Client: The target is acylphosphatase, with this sequence: MPRLHLRIRGHVQGVFFRVSAVEQALDLRLTGWVRNRNDGSIEIVAEGPEDSLAALRAWCEHGPPGADVQGIEESEDAPTGKFEDFTVRSNV

The starting binder is a nanobody: EVQLVESGGGLVQPGRSLTLSCAASGFTVSSNALGWYRQAPGKQRELVAAIASSAPMYADSVKGRFTISRDNAKNSIYLQMNSLRPEDTALYYCAAIVIKSKKLYWGQGTQVTVSS

Folding the sequences together gives this model.
């Protein structure tokens, strides 16, 4: 199963980014998680079909209303977890 | 005109319970994403709980103690807070993303203080 690992920078915290990301991922039938990081960024890990991952990635370029996305860093990760849902995780 | 009005905050002793309410107007809660955020003194605002089309979402620090719910007939959401701790002391905000307006709305906040 393909995997996407993003770090999203900008004015992205406190604007419902995580809630909105969960809704997008579930509509796309993706599993994984989203969280805030202490450096002000949003971190997303998603697993699922490549087309769905591409759609989530594209949505993250703008995010929800009120967000100001200024950059996205993609990481190369091996598939690791068997996620059964898409959830919000504790901040780190 | 979109409005979110919180109520139910107050001073409670540790271990007790409190229910927050958020009445929405200008949009329907059943069709939109809503949630509760909180901000403690000196801390960043953090998600507590959210509800949309899927199952409710919770911060790890409140799972098992807090429950978000929706009452479509009253156009409101609630936060049931059980087993309250001093660390739950914060200003609690109701928030919503309204799909038609594509805008994020906040209430004015209701203070919850957990102290002996």
């Amino acid at each position: 199963m393909p995997r996407l690992h993003l770090r999203i920078r900008g004015h992205v915290q406190g604007v419902f980014f995580r809630v909105s990301a969960v809704e997008q991922a579930l509509d796309l039938r993706l599993t994984g998680w989203v969280r805030n990081r202490n450096d002000g960024s949003i971190e997303i890990v998603a697993e699922g079909p490549e087309d769905s991952l591409a759609a989530l990635r594209a949505w993250c370029e703008h995010g929800p209303p009120g967000a100001d996305v200024q950059g996205i860093e993609e990481s190369e990760d091996a598939p690791t977890g068997k996620f059964e849902d898409f959830t919000v995780r504790s901040n780190v | 005109e979109v409005q979110l009005v919180e109520s139910g905050g107050g001073l409670v002793q540790p271990g007790r319970s409190l229910t927050l309410s958020c009445a929405a107007s200008g949009f329907t809660v059943s069709s939109n994403a809503l949630g509760w955020y909180r901000q403690a003194p000196g801390k960043q605002r953090e998600l507590v709980a959210a509800i949309a089309s899927s199952a409710p979402m919770y911060a790890d620090s409140v799972k098992g103690r807090f429950t978000i719910s929706r009452d479509n007939a009253k156009n409101s959401i609630y936060l049931q807070m059980n087993s309250l701790r001093p660390e739950d002391t914060a200003l609690y905000y109701c928030a919503a993303i309204v799909i038609k307006s594509k805008k994020l709305y906040w209430g004015q906040g209701t203070q919850v203080t957990v102290s002996s």

Where do they meet?

Consultant: At a patch of target helix and loops. Numbering each chain sequentially, the binder's Y37, A95, I97 and L104 surround target F16, with I97 also reaching target P65. In CDR2, S53 and S54 hydrogen-bond to target E23, while M57 rests against target V19, V22 and V88. All structures and binding outcomes here are computed, with no experiment behind them.

Client: Does A52→L give the target a stronger partner than the starting design?

Consultant: No, a weaker one is predicted. A52 in CDR2 sits against target E23, and with leucine there is no reliable pose. The larger side chain may not fit so near the helix.

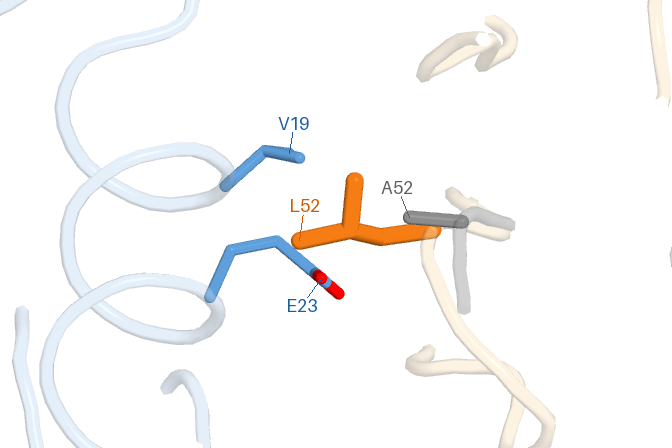
A52→L laid onto the earlier pose by target V19 and E23, with the old side chain gray, the new one orange and target residues blue. Here and below, any dashes link polar atoms that lie close in one sampled model; a bond that most other predictions lack is treated as absent in the text.

Client: Is binding impaired by L34→F?

Consultant: Yes, predicted binding is impaired. L34 in CDR1 only grazes target F16, and the variant finds no convincing placement. So faint a contact doesn't explain the loss.

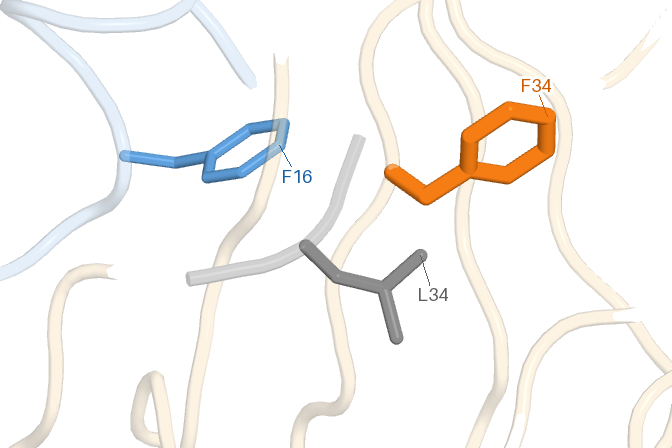
L34→F with target F16.

Client: If the binder carried A55→I and I97→T, would binding get stronger?

Consultant: Yes, it is expected to get far stronger, and this variant becomes the incumbent, the design that further mutations build on. A55 has no lasting contact, whereas I55 lies across V22, E23 and L26 of the target helix, a largely greasy surface suited to isoleucine. In CDR3, the smaller, polar T97 keeps the contacts with target F16 and P65.

Elsewhere, binder Y37 gains a hydrogen bond to the backbone of target G14, and binder A50 and A52 meet target F16 and V19 respectively, though S54 loses its bond to target E23. Neither mutation can take the credit alone.

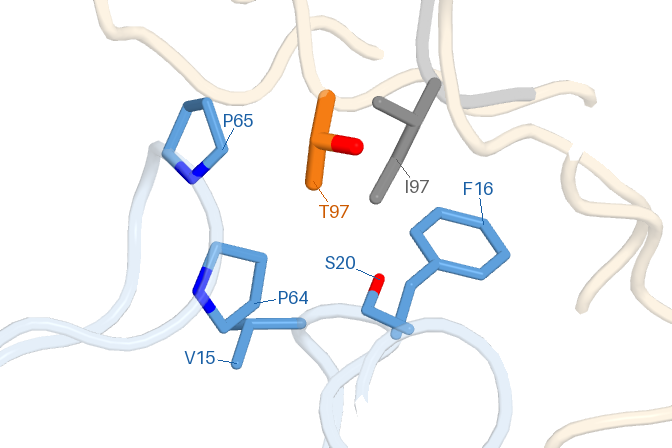
I97→T among target V15, F16, S20, P64 and P65.

Client: Compared with the incumbent, does the variant with A96→Y and L104→T have improved binding?

Consultant: No, predicted binding declines sharply, with no dependable pose. Binder A96 hardly meets target F16, but L104 covers target V15 and F16. Losing that hydrophobic cover could be responsible, as could the bulk of tyrosine.

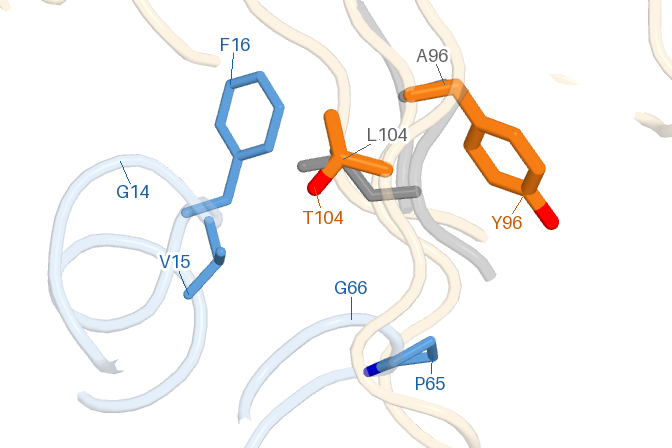
L104→T and A96→Y laid onto the earlier pose, near target V15, F16 and P65.

Client: Do A52→V and K103→E impair binding?

Consultant: Yes, modelled binding is badly impaired. V52 touches target V19 and E23 as alanine does, and E103, like lysine, only skims target P65 and G66. However, binder I55 loses target V22 and E23, and Y37 loses its bond to target G14. Branched valine may push CDR2 off the helix, though the charge reversal could contribute.

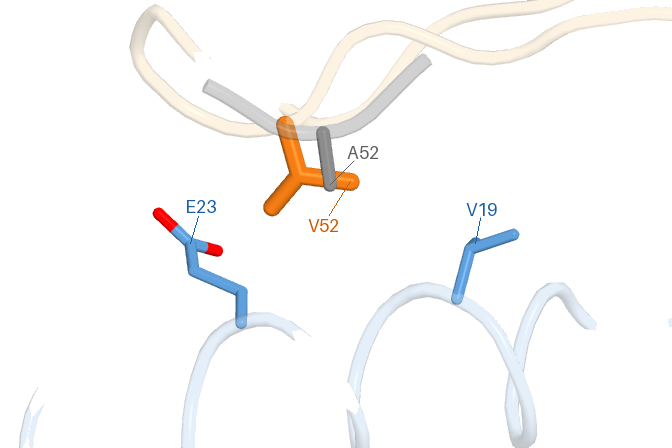
A52→V beside target V19 and E23.

Client: If we make K103→Y and L104→T, do we lose affinity?

Consultant: Yes, predicted affinity falls steeply, and no trustworthy pose emerges. K103 is marginal to the interface, while L104 again gives up its hold on target V15 and F16. Suspicion falls on the shorter, polar threonine, but neither variant containing it isolates it.

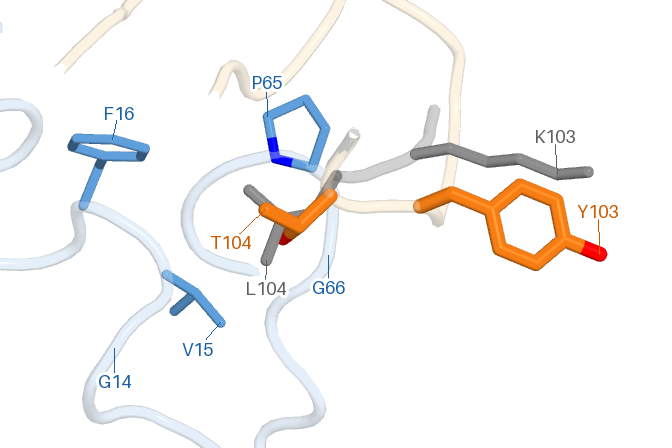
L104→T and K103→Y laid onto the earlier pose, near target V15, F16, P65 and G66.

Client: Does S53→Y give the target a stronger partner than the incumbent?

Consultant: No, a weaker one, by prediction. S53 sits against target E23, which tyrosine scarcely reaches. Binder I55 also loses target E23, and I99 loses target P65. A large ring here seems to disturb how the binder settles.

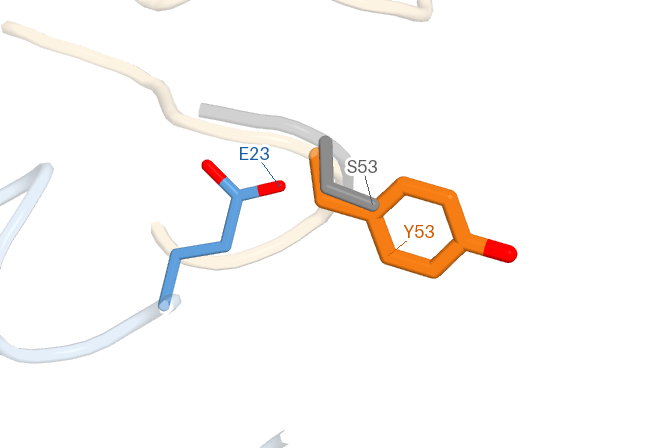
S53→Y with target E23.

Client: Is binding impaired by T97→V with L104→I?

Consultant: Yes, severely in the prediction, leaving no credible pose. T97 contacts target F16 and P65, and L104 contacts target V15 and F16. Valine replaces a hydroxyl with a methyl, and isoleucine moves a branch toward the backbone. Such modest changes suggest that this region is particular about polarity, shape or both.

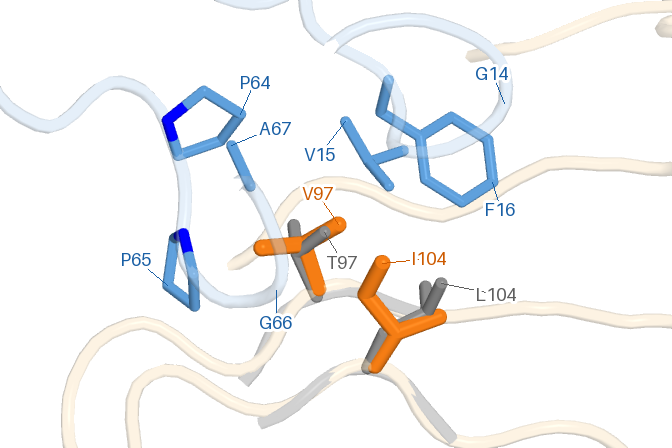
L104→I and T97→V laid onto the earlier pose, near target V15, F16, P65 and G66.

Client: If the binder carried V98→M, would binding get stronger?

Consultant: No, it is expected to weaken greatly instead. V98 only brushes target P65, and the methionine variant has no settled placement. The contacts don't account for this; valine may help hold CDR3 in shape.

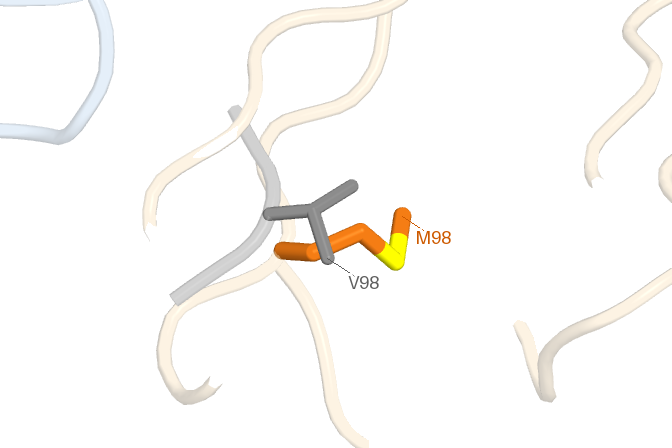
V98→M, with no target residue near enough to draw.

Client: Against the incumbent, does the variant with S53→G and I99→Y have improved binding?

Consultant: Yes, predicted binding improves, and both mutations are carried forward. Where serine leans on target E23, G53 hydrogen-bonds to it through the backbone. Having no side chain may let glycine bring its amide up to the carboxylate. Y99 rests on target P65 as isoleucine does, and aromatic rings pair well with proline, so either mutation could contribute.

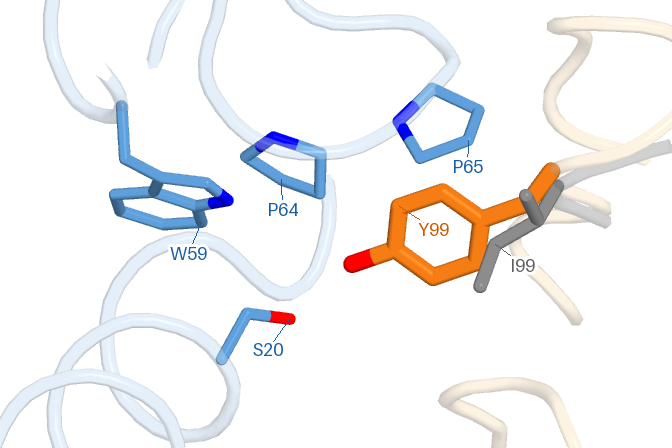
I99→Y near target S20, W59, P64 and P65.

Client: Do A33→V and K103→E impair binding?

Consultant: Yes, computed binding is impaired. V33 in CDR1 keeps alanine's contact with target F16, but E103 loses lysine's faint touch on target P65 and G66. Binder Y37 also stops packing against target G14, and Y99 against target P65. Either added bulk or reversed charge might shift the fit.

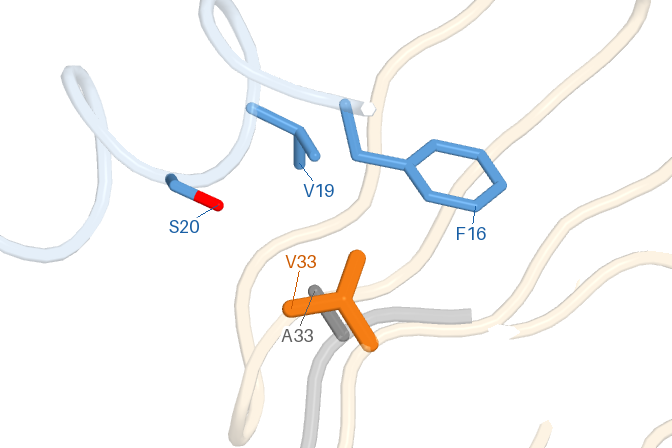
A33→V beside target F16, V19 and S20.

Client: If we make M57→L, do we lose affinity?

Consultant: No, predicted affinity is about the same, and the incumbent keeps M57. Both side chains lie against target R18, V19 and V88, so either hydrophobic residue appears to serve. The hydrogen bond from binder D60 to target S90 disappears at no evident cost.

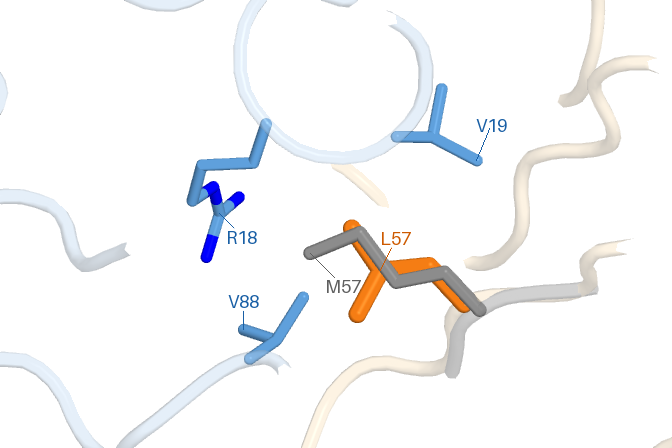
M57→L against target R18, V19 and V88.

Client: Do G53→R and Y99→F give the target a stronger partner?

Consultant: No, a far weaker one is predicted. R53 forms salt bridges with target E23 and D27, but glycine's backbone bond to E23 is gone. F99 stays on target P65 without tyrosine's hydroxyl. Exposed salt bridges may be poor compensation for a close backbone approach, although the two mutations aren't separated.

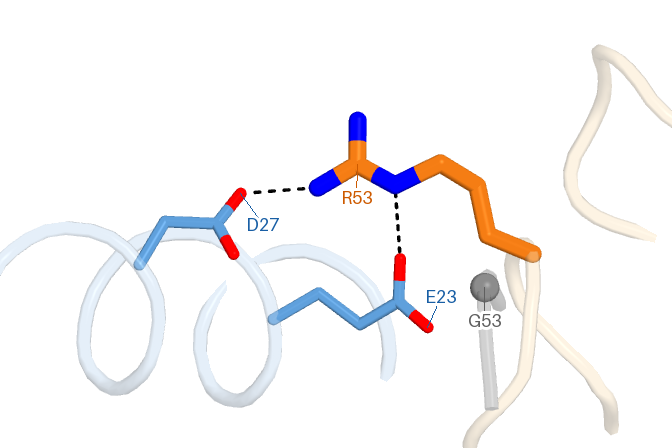
G53→R with target E23 and D27.

Client: Is binding impaired by L34→I with A50→D?

Consultant: Yes, modelled binding is heavily impaired. Binder position 34 still hardly meets target F16. D50 contacts target F16 and V19 as alanine does, which puts a charge against hydrophobic side chains, a plausible penalty. The hydrogen bonds from binder G53 to target E23 and from binder D60 to target S90 also vanish.

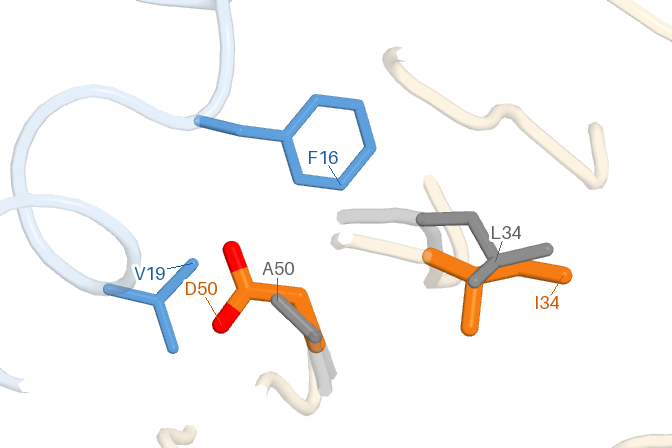
A50→D and L34→I near target F16 and V19.

Client: If the binder carried G35→V and L104→V, would binding get stronger?

Consultant: No, it is expected to be much weaker, with no reliable pose. G35 lies at the edge of target F16, where valine may lack room. Shortening L104 could also uncover target V15 and F16.

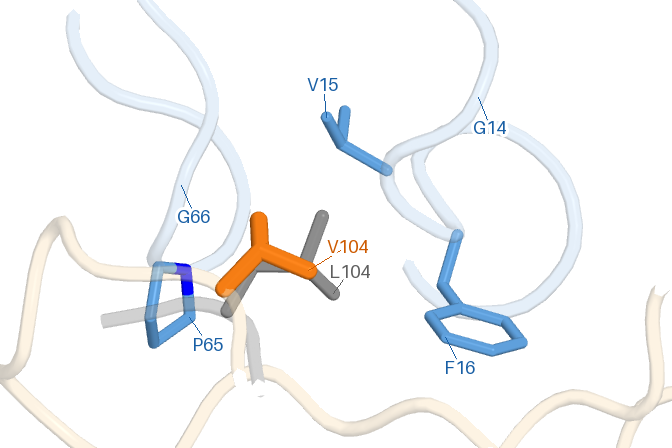
L104→V laid onto the earlier pose, near target V15, F16 and P65.

Client: Compared with the incumbent, does the K103→S variant have improved binding?

Consultant: Yes, predicted binding improves greatly, making this the incumbent. Lysine skims target P65 and G66, and serine touches target H11, V15 and G66 just as lightly. The notable changes are nearby: binder T97 gains a hydrogen bond to the backbone of target G66, and K100 replaces Y99 against target P65.

Binder Y37 loses its packing on target G14 while keeping the hydrogen bond, and D60 loses its bond to target S90. My inference is that a small side chain lets CDR3 seat better on the target loop.

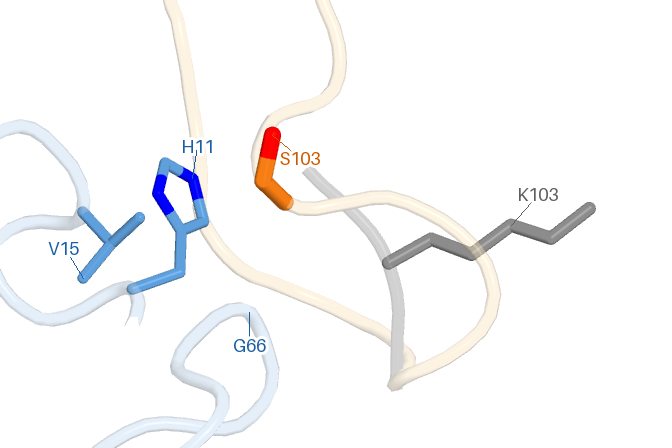
K103→S near target H11, V15 and G66, with the old binder laid onto the new pose.

Client: Do K102→Q and S103→L impair binding?

Consultant: Yes, greatly, according to the prediction. Q102 grazes target G66 as lysine does. L103 contacts more than serine, leaning on target H11 and making a backbone-to-backbone hydrogen bond with target G66, while binder S101 makes another with target P65. Yet binder T97 and K100 both stop packing against that proline, which may matter more than the added bonds.

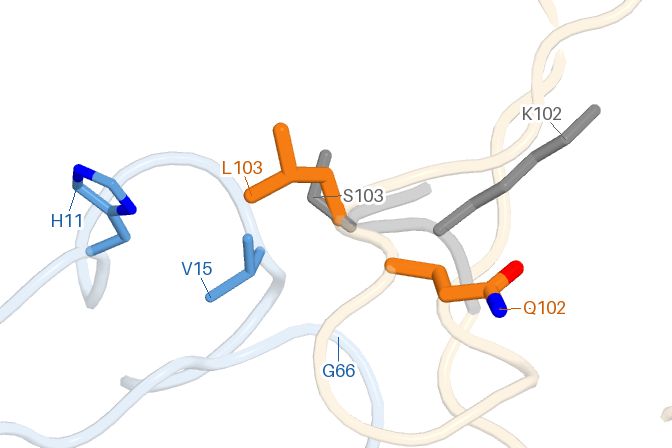
S103→L and K102→Q near target H11, V15 and G66.

Client: If we make S103→E, do we lose affinity?

Consultant: Yes, computed affinity falls. Serine's light contacts with target H11, V15 and G66 give way to no stable contact. That small loss explains little, but the result fits a preference for a short, uncharged side chain here.

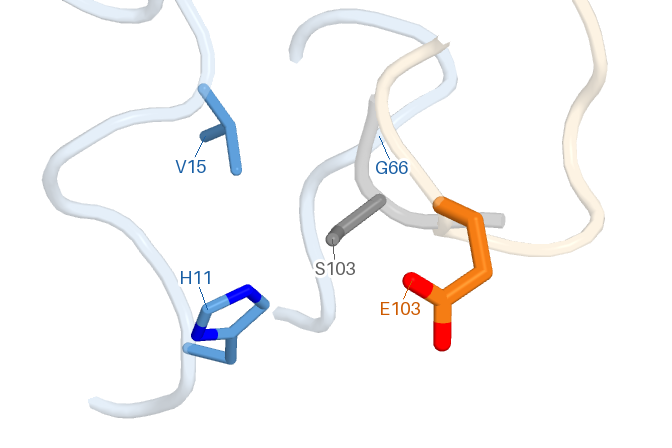
S103→E near target H11, V15 and G66.

Client: Do L34→M and K102→G give the target a stronger partner?

Consultant: No, a far weaker one is predicted. M34, like leucine, only brushes target F16. G102 trades lysine's slight touch on target G66 for a backbone hydrogen bond to target H11. Meanwhile, binder T97 switches its bond from the backbone of target G66 to that of P65, K100 leaves target P65, and L104 leaves target V15. Glycine may let CDR3 rearrange, though M34 could share the blame.

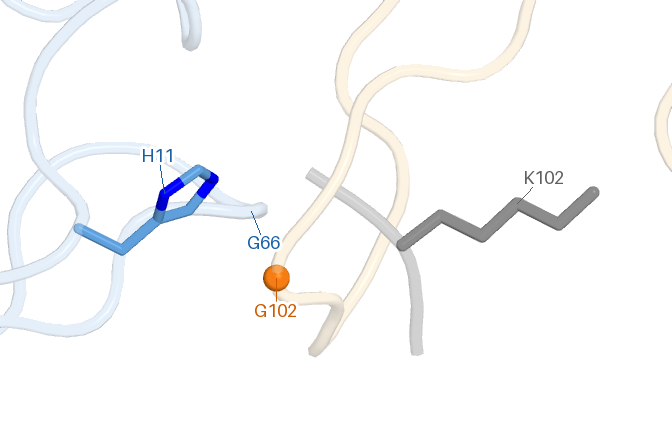
K102→G near target H11 and G66, with the old binder laid onto the new pose.

Client: Which design comes out best overall?

Consultant: The one carrying S53→G, A55→I, I97→T, I99→Y and K103→S. It is predicted to bind far better than the start, with a confidently modelled interface. Its sequence is: EVQLVESGGGLVQPGRSLTLSCAASGFTVSSNALGWYRQAPGKQRELVAAIAGSIPMYADSVKGRFTISRDNAKNSIYLQMNSLRPEDTALYYCAATVYKSKSLYWGQGTQVTVSS

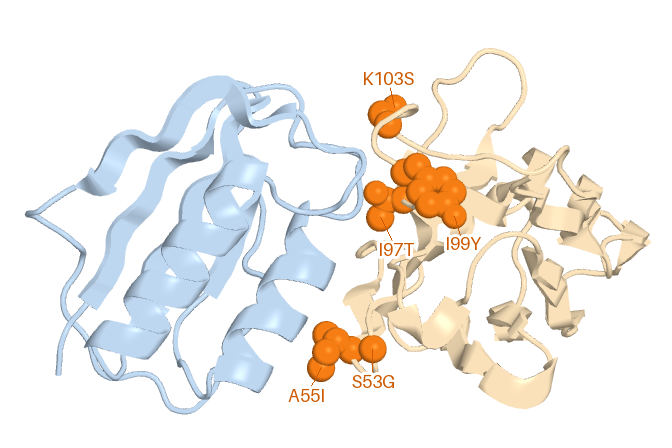
The whole final complex, with the target pale blue, the binder pale orange and the side chains that differ from the start as orange spheres.

Client: So what does this target want from a binder?

Consultant: The predictions favor a snug, mostly nonpolar pocket around target F16, built from binder A33, Y37, A50, A95, T97 and L104. At its rim, the hydroxyl-bearing Y37 and T97 bond to the target backbone at G14 and G66.

Along the target helix, they favor small residues at binder positions 52 and 53, with glycine's backbone meeting target E23. Hydrophobic side chains lie alongside: isoleucine at 55, and methionine or leucine at 57. At the target's P65 loop, they favor packing by binder T97 and K100, with a small serine at 103, the only gain traced to a single mutation.

They disfavor bulk at binder positions 52 and 53, phenylalanine at 34, methionine at 98 and glutamate at 103. A charge at 50 and replacements for K102 or L104 also look risky, though that evidence comes only from paired mutations. Avoid adding a salt bridge or hydrogen bond at the expense of the close fit on target E23 and P65.